# Nanobody mutations against Spiroplasma endoribonuclease YbeY

Target, YbeY: MKDLLEFNYQTDEDLIGYELLFNNLLKSTKEILKIDQILSLSVNYIDPLNSKELNNNYRGKDYVGDVISFPIDDDFGIYEQLGFKEIGDIFITFDEAQRKAQKYNHSIKEEMAWLFTHGLLHILGYDHETSEEDEKEMFELTNKILEKQNLEYIMPY

Starting nanobody, numbered sequentially: QVKLQESGGGLVQPGGSLRLSCASSVPFFFISLMGWYRQAPGKQRELVAGIIRIRRIVYADSVKGRFTISRDDAKNTVFLQMNSLTTEDTAVYYCNAVGPDGYGLKPYWGQGTQVTVSS

This is the structural model for those sequences.
């Protein structure tokens, strides 16, 4: 039974071409982390105004996020009847991804792959904001996953 | 904060129908799940129907074929059409949403609406 990666397009851009890439990154992530469970998650493409609203209303931040992710914080029996593990929702702002790809001289494909993988690791419980060691571990893990898809990401300064 | 407002409960005869509504304070694309639970006296709250993300619909076995969940994204409202009601359907019906709160997804609940099926 396959993982359930649902794509929700809230903007006008034609981004269907990234679905195969993101499914492959999910598969690579599961292989590296040795996850056997069937996972359910979403990728939601939003515009910059909705990204800022999401950050402001729910995370106490006042800026446009390139990727914002929400792990399942609590499973008080809401998802028990499903037959797979709901792990969370990932929100990507393509306009911001384009800006960063240009700013850091990455291809848009590399930028999108990084953003999805970063969001995925976050909803799987990796947090890079608690220490330098956590940040380094998450960066190294992300690169390992991207390398399985013949991609490379150089961390911007 | 997601806030939920239920309506449409009431008294109905067996075999009758009711339509419940639940309006959300936020657009549905921020919400992971919208749904209905019910709780009869002396029983645990149980899932009735839900819409997960855009289109994945689940029903409790006891209501399949009789109840239909649907949504109107323009009104940020989810509906539960309840047909062929029996006395076993008597309960308080709660609207539920799972959506963002801080760094995770959290359940939100309405106040509940009473449905009573009785001769």
């Amino acid at each position: 039974m396959k993982d359930l990666l649902e794509f929700n397009y809230q903007t006008d851009e034609d981004l269907i071409g990234y679905e195969l890439l993101f499914n492959n990154l999910l598969k690579s992530t599961k292989e590296i982390l040795k996850i056997d469970q069937i996972l359910s998650l979403s990728v939601n493409y939003i515009d910059p105004l909705n990204s800022k609203e999401l950050n402001n209303n729910y995370r106490g931040k006042d800026y446009v996020g390139d990727v914002i992710s929400f792990p399942i914080d609590d499973d008080f029996g809401i998802y028990e009847q499903l037959g797979f593990k709901e792990i969370g929702d990932i929100f990507i702002t393509f306009d911001e991804a384009q800006r960063k790809a240009q700013k850091y001289n990455h291809s848009i494909k590399e930028e999108m792959a990084w953003l999805f993988t970063h969001g995925l690791l976050h909803i799987l419980g990796y947090d890079h904001e608690t220490s330098e060691e956590d940040e380094k571990e998450m960066f190294e893990l992300t690169n390992k996953i991207l390398e399985k898809q013949n991609l490379e990401y150089i961390m911007p300064y | 904060q997601v806030k939920l407002q239920e309506s449409g409960g009431g008294l109905v005869q067996p075999g009758g129908s009711l339509r419940l509504s639940c309006a959300s304070s936020v657009p549905f694309f921020f919400i992971s799940l919208m749904g209905w639970y019910r709780q009869a006296p002396g029983k645990q709250r149980e899932l009735v129907a839900g819409i997960i993300r855009i289109r994945r619909i689940v029903y409790a076995d006891s209501v399949k074929g009789r109840f239909t969940i649907s949504r109107d994204d323009a009104k940020n409202t989810v509906f539960l059409q309840m047909n062929s009601l029996t006395t076993e359907d008597t309960a308080v019906y709660y609207c539920n949403a799972v959506g963002p709160d801080g760094y995770g997804l959290k359940p939100y609940w309405g106040q509940g609406t009473q449905v009573t099926v009785s001769s």

All structures and binding outcomes here were predicted, with no experimental measurements behind them.

## Phenylalanine 29 to tyrosine, arginine 56 to glycine, glycine 102 to tyrosine

With these three mutations included, the binder was predicted to underperform the starting design, which remained the incumbent. In CDR2, glycine gave up Arg56's salt bridge to target Glu86, hydrogen bond to Ser40 and packing against Leu4 and Phe84. That loss may have outweighed the new hydrogen bonds from binder Tyr29 to target Asn50 and from binder Tyr102 to target Arg59.

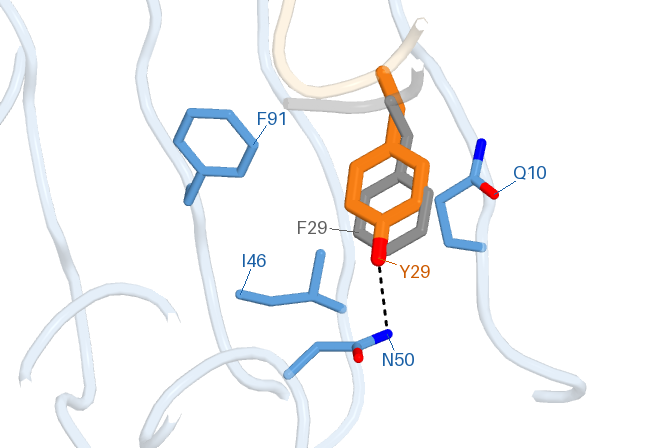
Phenylalanine 29 to tyrosine, old side chain gray and new orange, with target Gln10, Ile46, Asn50 and Phe91 in blue. In every panel, a dashed line is a polar contact in that particular model; a bond that most other predictions lack is treated as absent in the text.

## Arginine 56 to isoleucine, proline 100 to methionine

This variant's predicted binding was judged worse than the incumbent's. Met100 in CDR3 lay against target Tyr58 and Phe70, as proline had. Binder Ile56 only grazed the target and could not form arginine's salt bridge to Glu86, making it the likelier culprit.

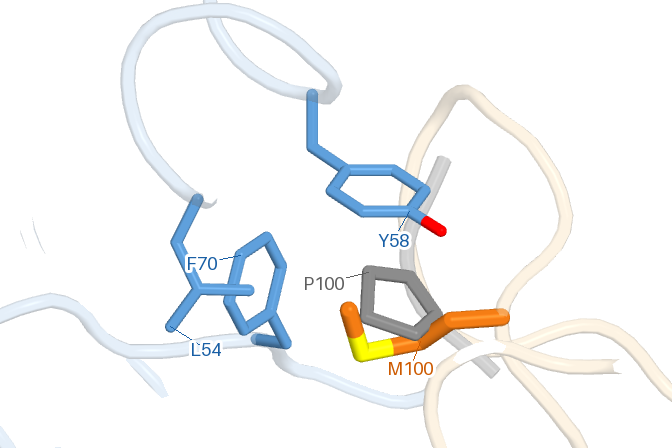
Proline 100 to methionine, with target Leu54, Tyr58 and Phe70.

## Serine 32 to histidine

This CDR1 mutation was a predicted affinity-enhancing change and gave a new incumbent. Serine had hardly reached target Asp89. Histidine nestled against target Ile72, Glu86 and Asp89 and hydrogen-bonded to both acids, suggesting that the spot suited a larger hydrogen-bond donor.

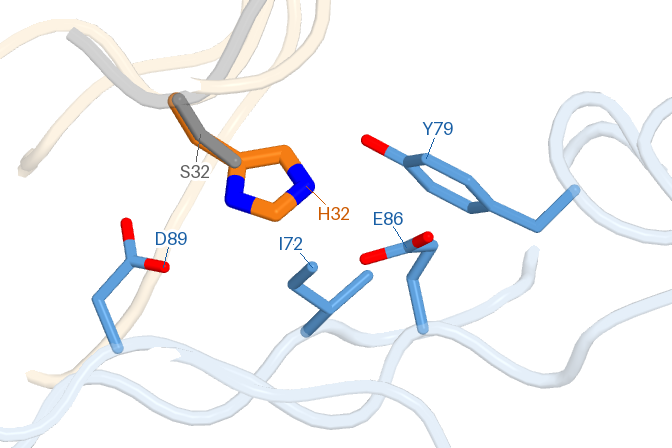
Serine 32 to histidine, with target Ile72, Tyr79, Glu86 and Asp89.

## Phenylalanine 30 to tyrosine

Under this CDR1 mutation, modelled affinity held steady, and the incumbent stayed. The ring remained against target Leu54, lost Tyr58 and gained a hydrogen bond to Glu53, apparently an even trade.

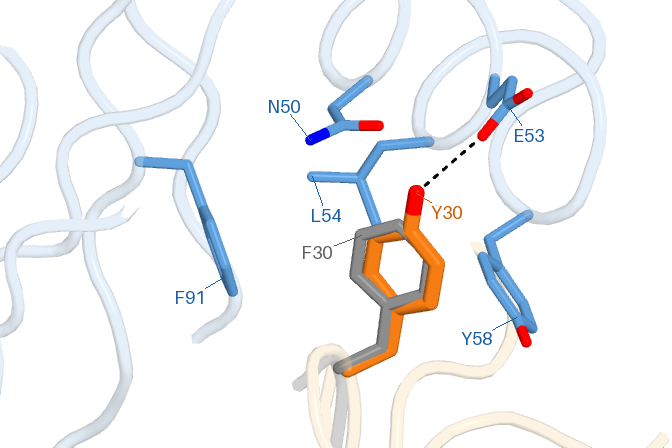
Phenylalanine 30 to tyrosine, with target Asn50, Glu53, Leu54, Tyr58 and Phe91.

## Isoleucine 54 to leucine, tyrosine 103 to aspartate

When this pair was applied, predicted binding went up, and both were carried forward. Leu54 in CDR2 preserved the backbone hydrogen bond to target Glu6 and the packing against Asn8. Asp103 in CDR3 surrendered tyrosine's hold on target Pro71 and His122, so the mutated residues' own contacts did not explain the gain. It may have come from CDR1, where Phe29 picked up target Asn8 and Asn44, and Phe30 reached Asn50.

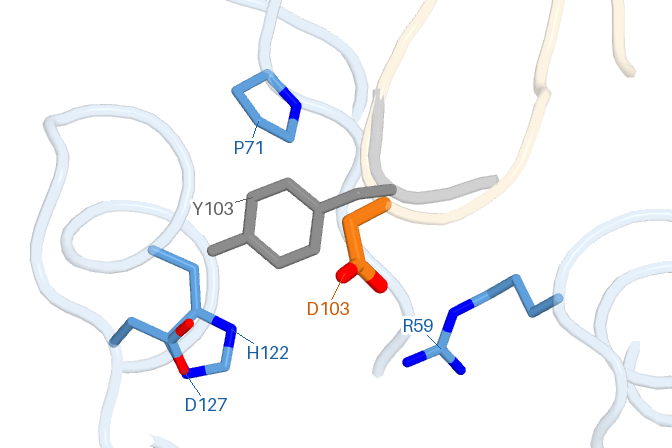
Tyrosine 103 to aspartate, with target Arg59, Pro71, His122 and Asp127.

## Valine 58 to leucine

With this CDR2 mutation, the binder was expected to track the incumbent closely, and it was not kept. Valine had rested on target Leu82, whereas leucine merely brushed Ile78 and Leu82. That hydrophobic contact seemed to matter little.

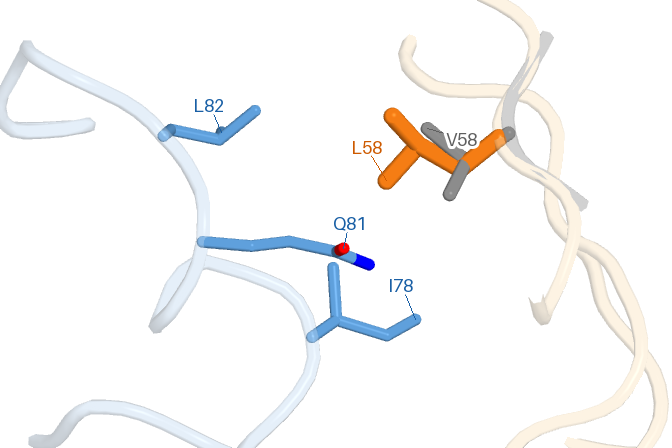
Valine 58 to leucine, with target Ile78, Gln81 and Leu82.

## Arginine 55 to lysine, proline 100 to valine, aspartate 101 to arginine

Set against the incumbent, this variant's computed binding was judged far worse. Lys55 in CDR2 retained arginine's contacts and added a hydrogen bond to target Asn8. In CDR3, Val100 lost proline's contact with target Leu54, while position 101 stayed marginal. Binder Phe29 also moved off target Asn8 and Asn44. Losing proline's rigidity may have unsettled the loops, but no mutation was isolated.

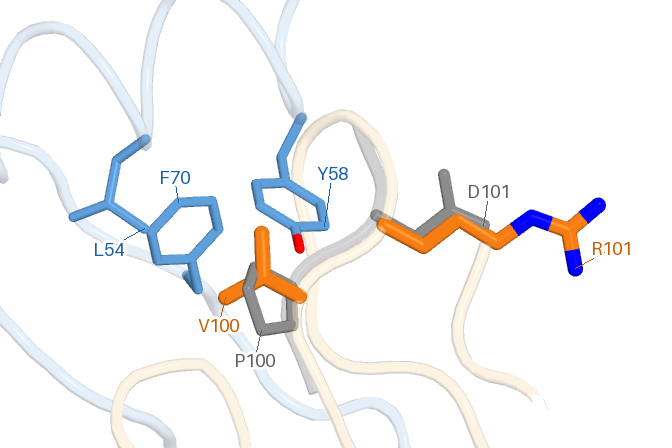
Proline 100 to valine and aspartate 101 to arginine, with target Leu54, Tyr58 and Phe70.

## Glycine 104 to proline

In the modelled complex, this CDR3 mutation was a strongly affinity-reducing change. Glycine had only skimmed target Phe70 and Pro71, while proline pressed against Pro71 and Asp73. Elsewhere, contacts with target Asn50 and Tyr79 disappeared. Despite the added local packing, the loop probably needed a backbone shape that glycine allows and proline restricts.

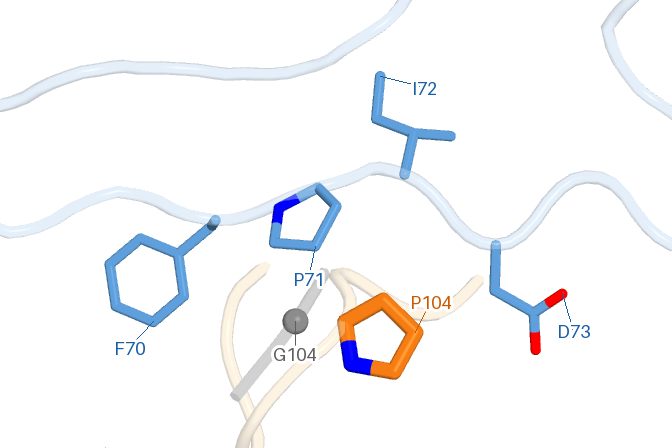
Glycine 104 to proline, with target Phe70, Pro71, Ile72 and Asp73.

## Phenylalanine 30 to tyrosine, valine 58 to leucine, aspartate 101 to glycine

Under these mutations, predicted affinity went up, and the variant became the incumbent. Binder Tyr30 stayed against target Phe91 and exchanged packing on the Asn50–Leu54 helix for hydrogen bonds to Gln10 and Asn50. Binder Leu58 and Gly101 made only glancing contacts. The mutations at 30 and 58 had each been neutral alone, on their respective incumbents, so the gain could have reflected Gly101's flexibility or the combination.

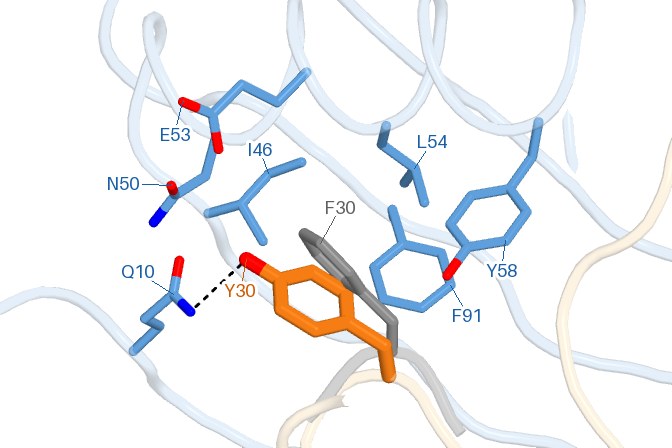
Phenylalanine 30 to tyrosine, with target Gln10, Ile46, Asn50, Glu53, Leu54, Tyr58 and Phe91.

## Phenylalanine 29 to isoleucine, arginine 55 to serine

Once these mutations were applied, computed binding went down. Binder Phe29 had spanned target Asn8, Gln10, Asn44, Ile46 and Phe91, but isoleucine reached only Gln10. Binder Arg55 had by now formed salt bridges with target Glu6 and Glu86 and a hydrogen bond to Ser40, while serine bonded only to Glu6. Either smaller side chain could have caused the drop.

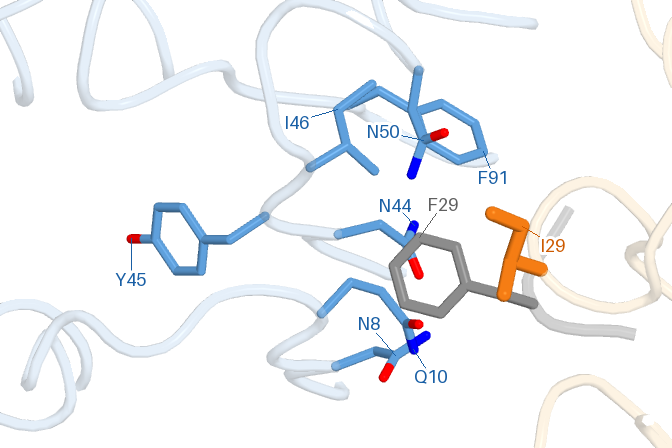
Phenylalanine 29 to isoleucine, with target Asn8, Gln10, Asn44, Tyr45, Ile46, Asn50 and Phe91.

## Arginine 53 to serine

With this CDR2 mutation, the binder was predicted to fall far short of the incumbent. Arginine had hydrogen-bonded to target Ser42 and Asn44 and paired with Asp89. Serine, short and uncharged, made none of these bonds, and binder Phe29 lost much of its packing too. The position appeared to need reach, positive charge or both.

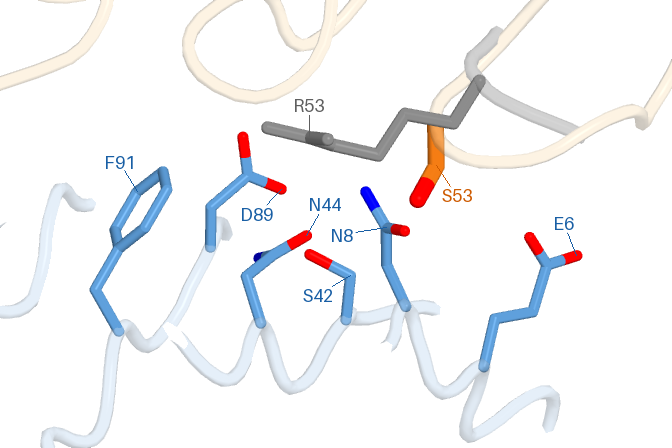
Arginine 53 to serine, with target Glu6, Asn8, Ser42, Asn44, Asp89 and Phe91.

## Tyrosine 30 to methionine

This variant's modelled binding was judged far worse than the incumbent's. Methionine settled on target Leu54, abandoning Phe91 and the hydrogen bonds to Gln10 and Asn50, while binder Phe29 slipped off target Asn8, Asn44 and Phe91. Since phenylalanine had served about as well earlier, the aromatic ring probably mattered more than tyrosine's hydroxyl.

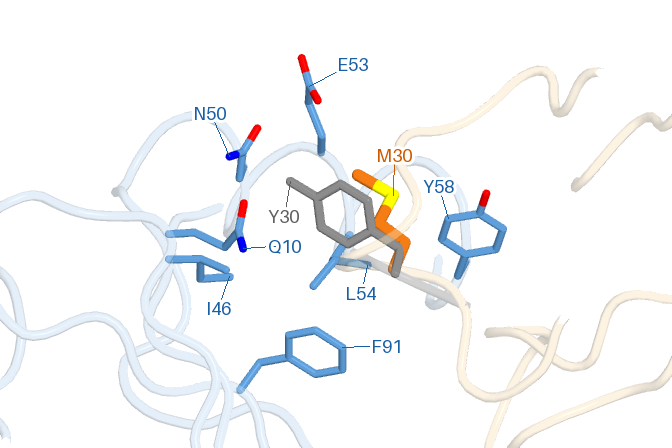
Tyrosine 30 to methionine, with target Gln10, Ile46, Asn50, Glu53, Leu54, Tyr58 and Phe91.

## Arginine 53 to lysine

This mutation was a predicted affinity-neutral change, so arginine stayed. Lysine kept the hydrogen bond to target Asn44 but lost the bond to Ser42 and the salt bridge to Asp89. Read alongside the serine variant, this suggested that a long, positive side chain sufficed even without that bridge.

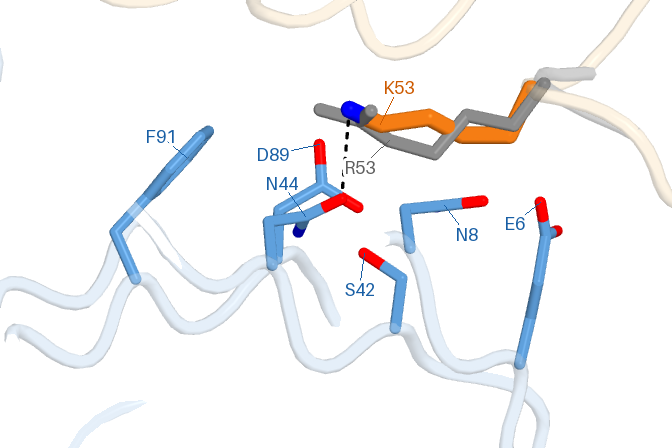
Arginine 53 to lysine, with target Glu6, Asn8, Ser42, Asn44, Asp89 and Phe91.

## Tyrosine 30 to leucine, tyrosine 59 to arginine, leucine 105 to phenylalanine

Under these mutations, computed affinity went down sharply. Binder Leu30, like methionine, left target Gln10, Asn50 and Phe91 for Leu54, making it the leading suspect. Position 59 in CDR2 had no lasting target contact either way. Phe105 in CDR3 retained leucine's packing against target Phe70 and Ile72 and its backbone hydrogen bond to Pro71.

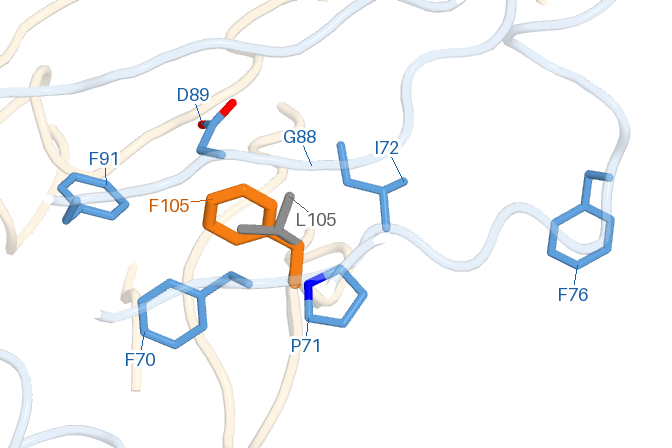
Leucine 105 to phenylalanine, with target Phe70, Pro71, Ile72, Phe76, Gly88, Asp89 and Phe91.

## Arginine 55 to leucine, tyrosine 59 to phenylalanine, proline 100 to tryptophan

When these were applied, predicted binding fell steeply. The variant could not be placed reliably on the target, leaving its contacts unknown. Binder Leu55 could not have replaced arginine's salt bridges to target Glu6 and Glu86, and bulky Trp100 may have crowded target Leu54, Tyr58 and Phe70.

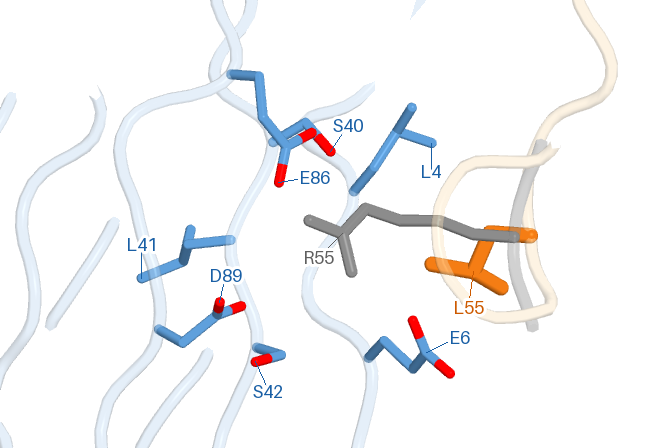
Arginine 55 to leucine, with target Leu4, Glu6, Ser40, Leu41, Ser42, Glu86 and Asp89.

## The final design

The best design carried Tyr30, His32, Leu54, Leu58, Gly101 and Asp103. It was predicted to bind far better than the start, with a confidently modelled interface.

Final sequence: QVKLQESGGGLVQPGGSLRLSCASSVPFFYIHLMGWYRQAPGKQRELVAGIIRLRRILYADSVKGRFTISRDDAKNTVFLQMNSLTTEDTAVYYCNAVGPGGDGLKPYWGQGTQVTVSS

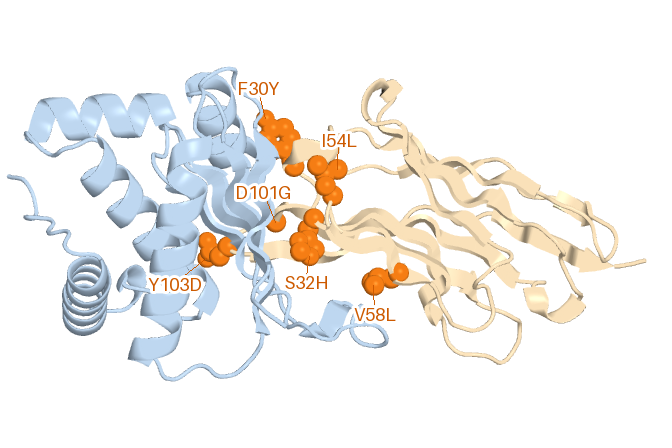
The final complex, target pale blue and binder pale orange, with side chains that differ from the start as orange spheres.

## What YbeY wants from a binder

The predictions favored positive and hydrogen-bonding side chains facing the target's acidic Glu6, Glu86 and Asp89. These were histidine at binder position 32, arginine or lysine at 53, and arginines at 55 and 56, though the last two were only mutated alongside other positions. They also favored aromatic rings at binder positions 29 and 30, near target Gln10 and Phe91, with firmer evidence at 30.

In CDR3, Pro100 and Leu105 covered the hydrophobic patch formed by target Leu54, Tyr58, Phe70 and Ile72, while Gly102 and Leu105 made backbone hydrogen bonds to target Tyr58 and Pro71.

The binder mutations to avoid, as predicted, were serine at 53, aliphatic side chains at 30 and proline at 104. Every variant that replaced Phe29, Arg55, Arg56 or Pro100 also fared worse, although none isolated those positions.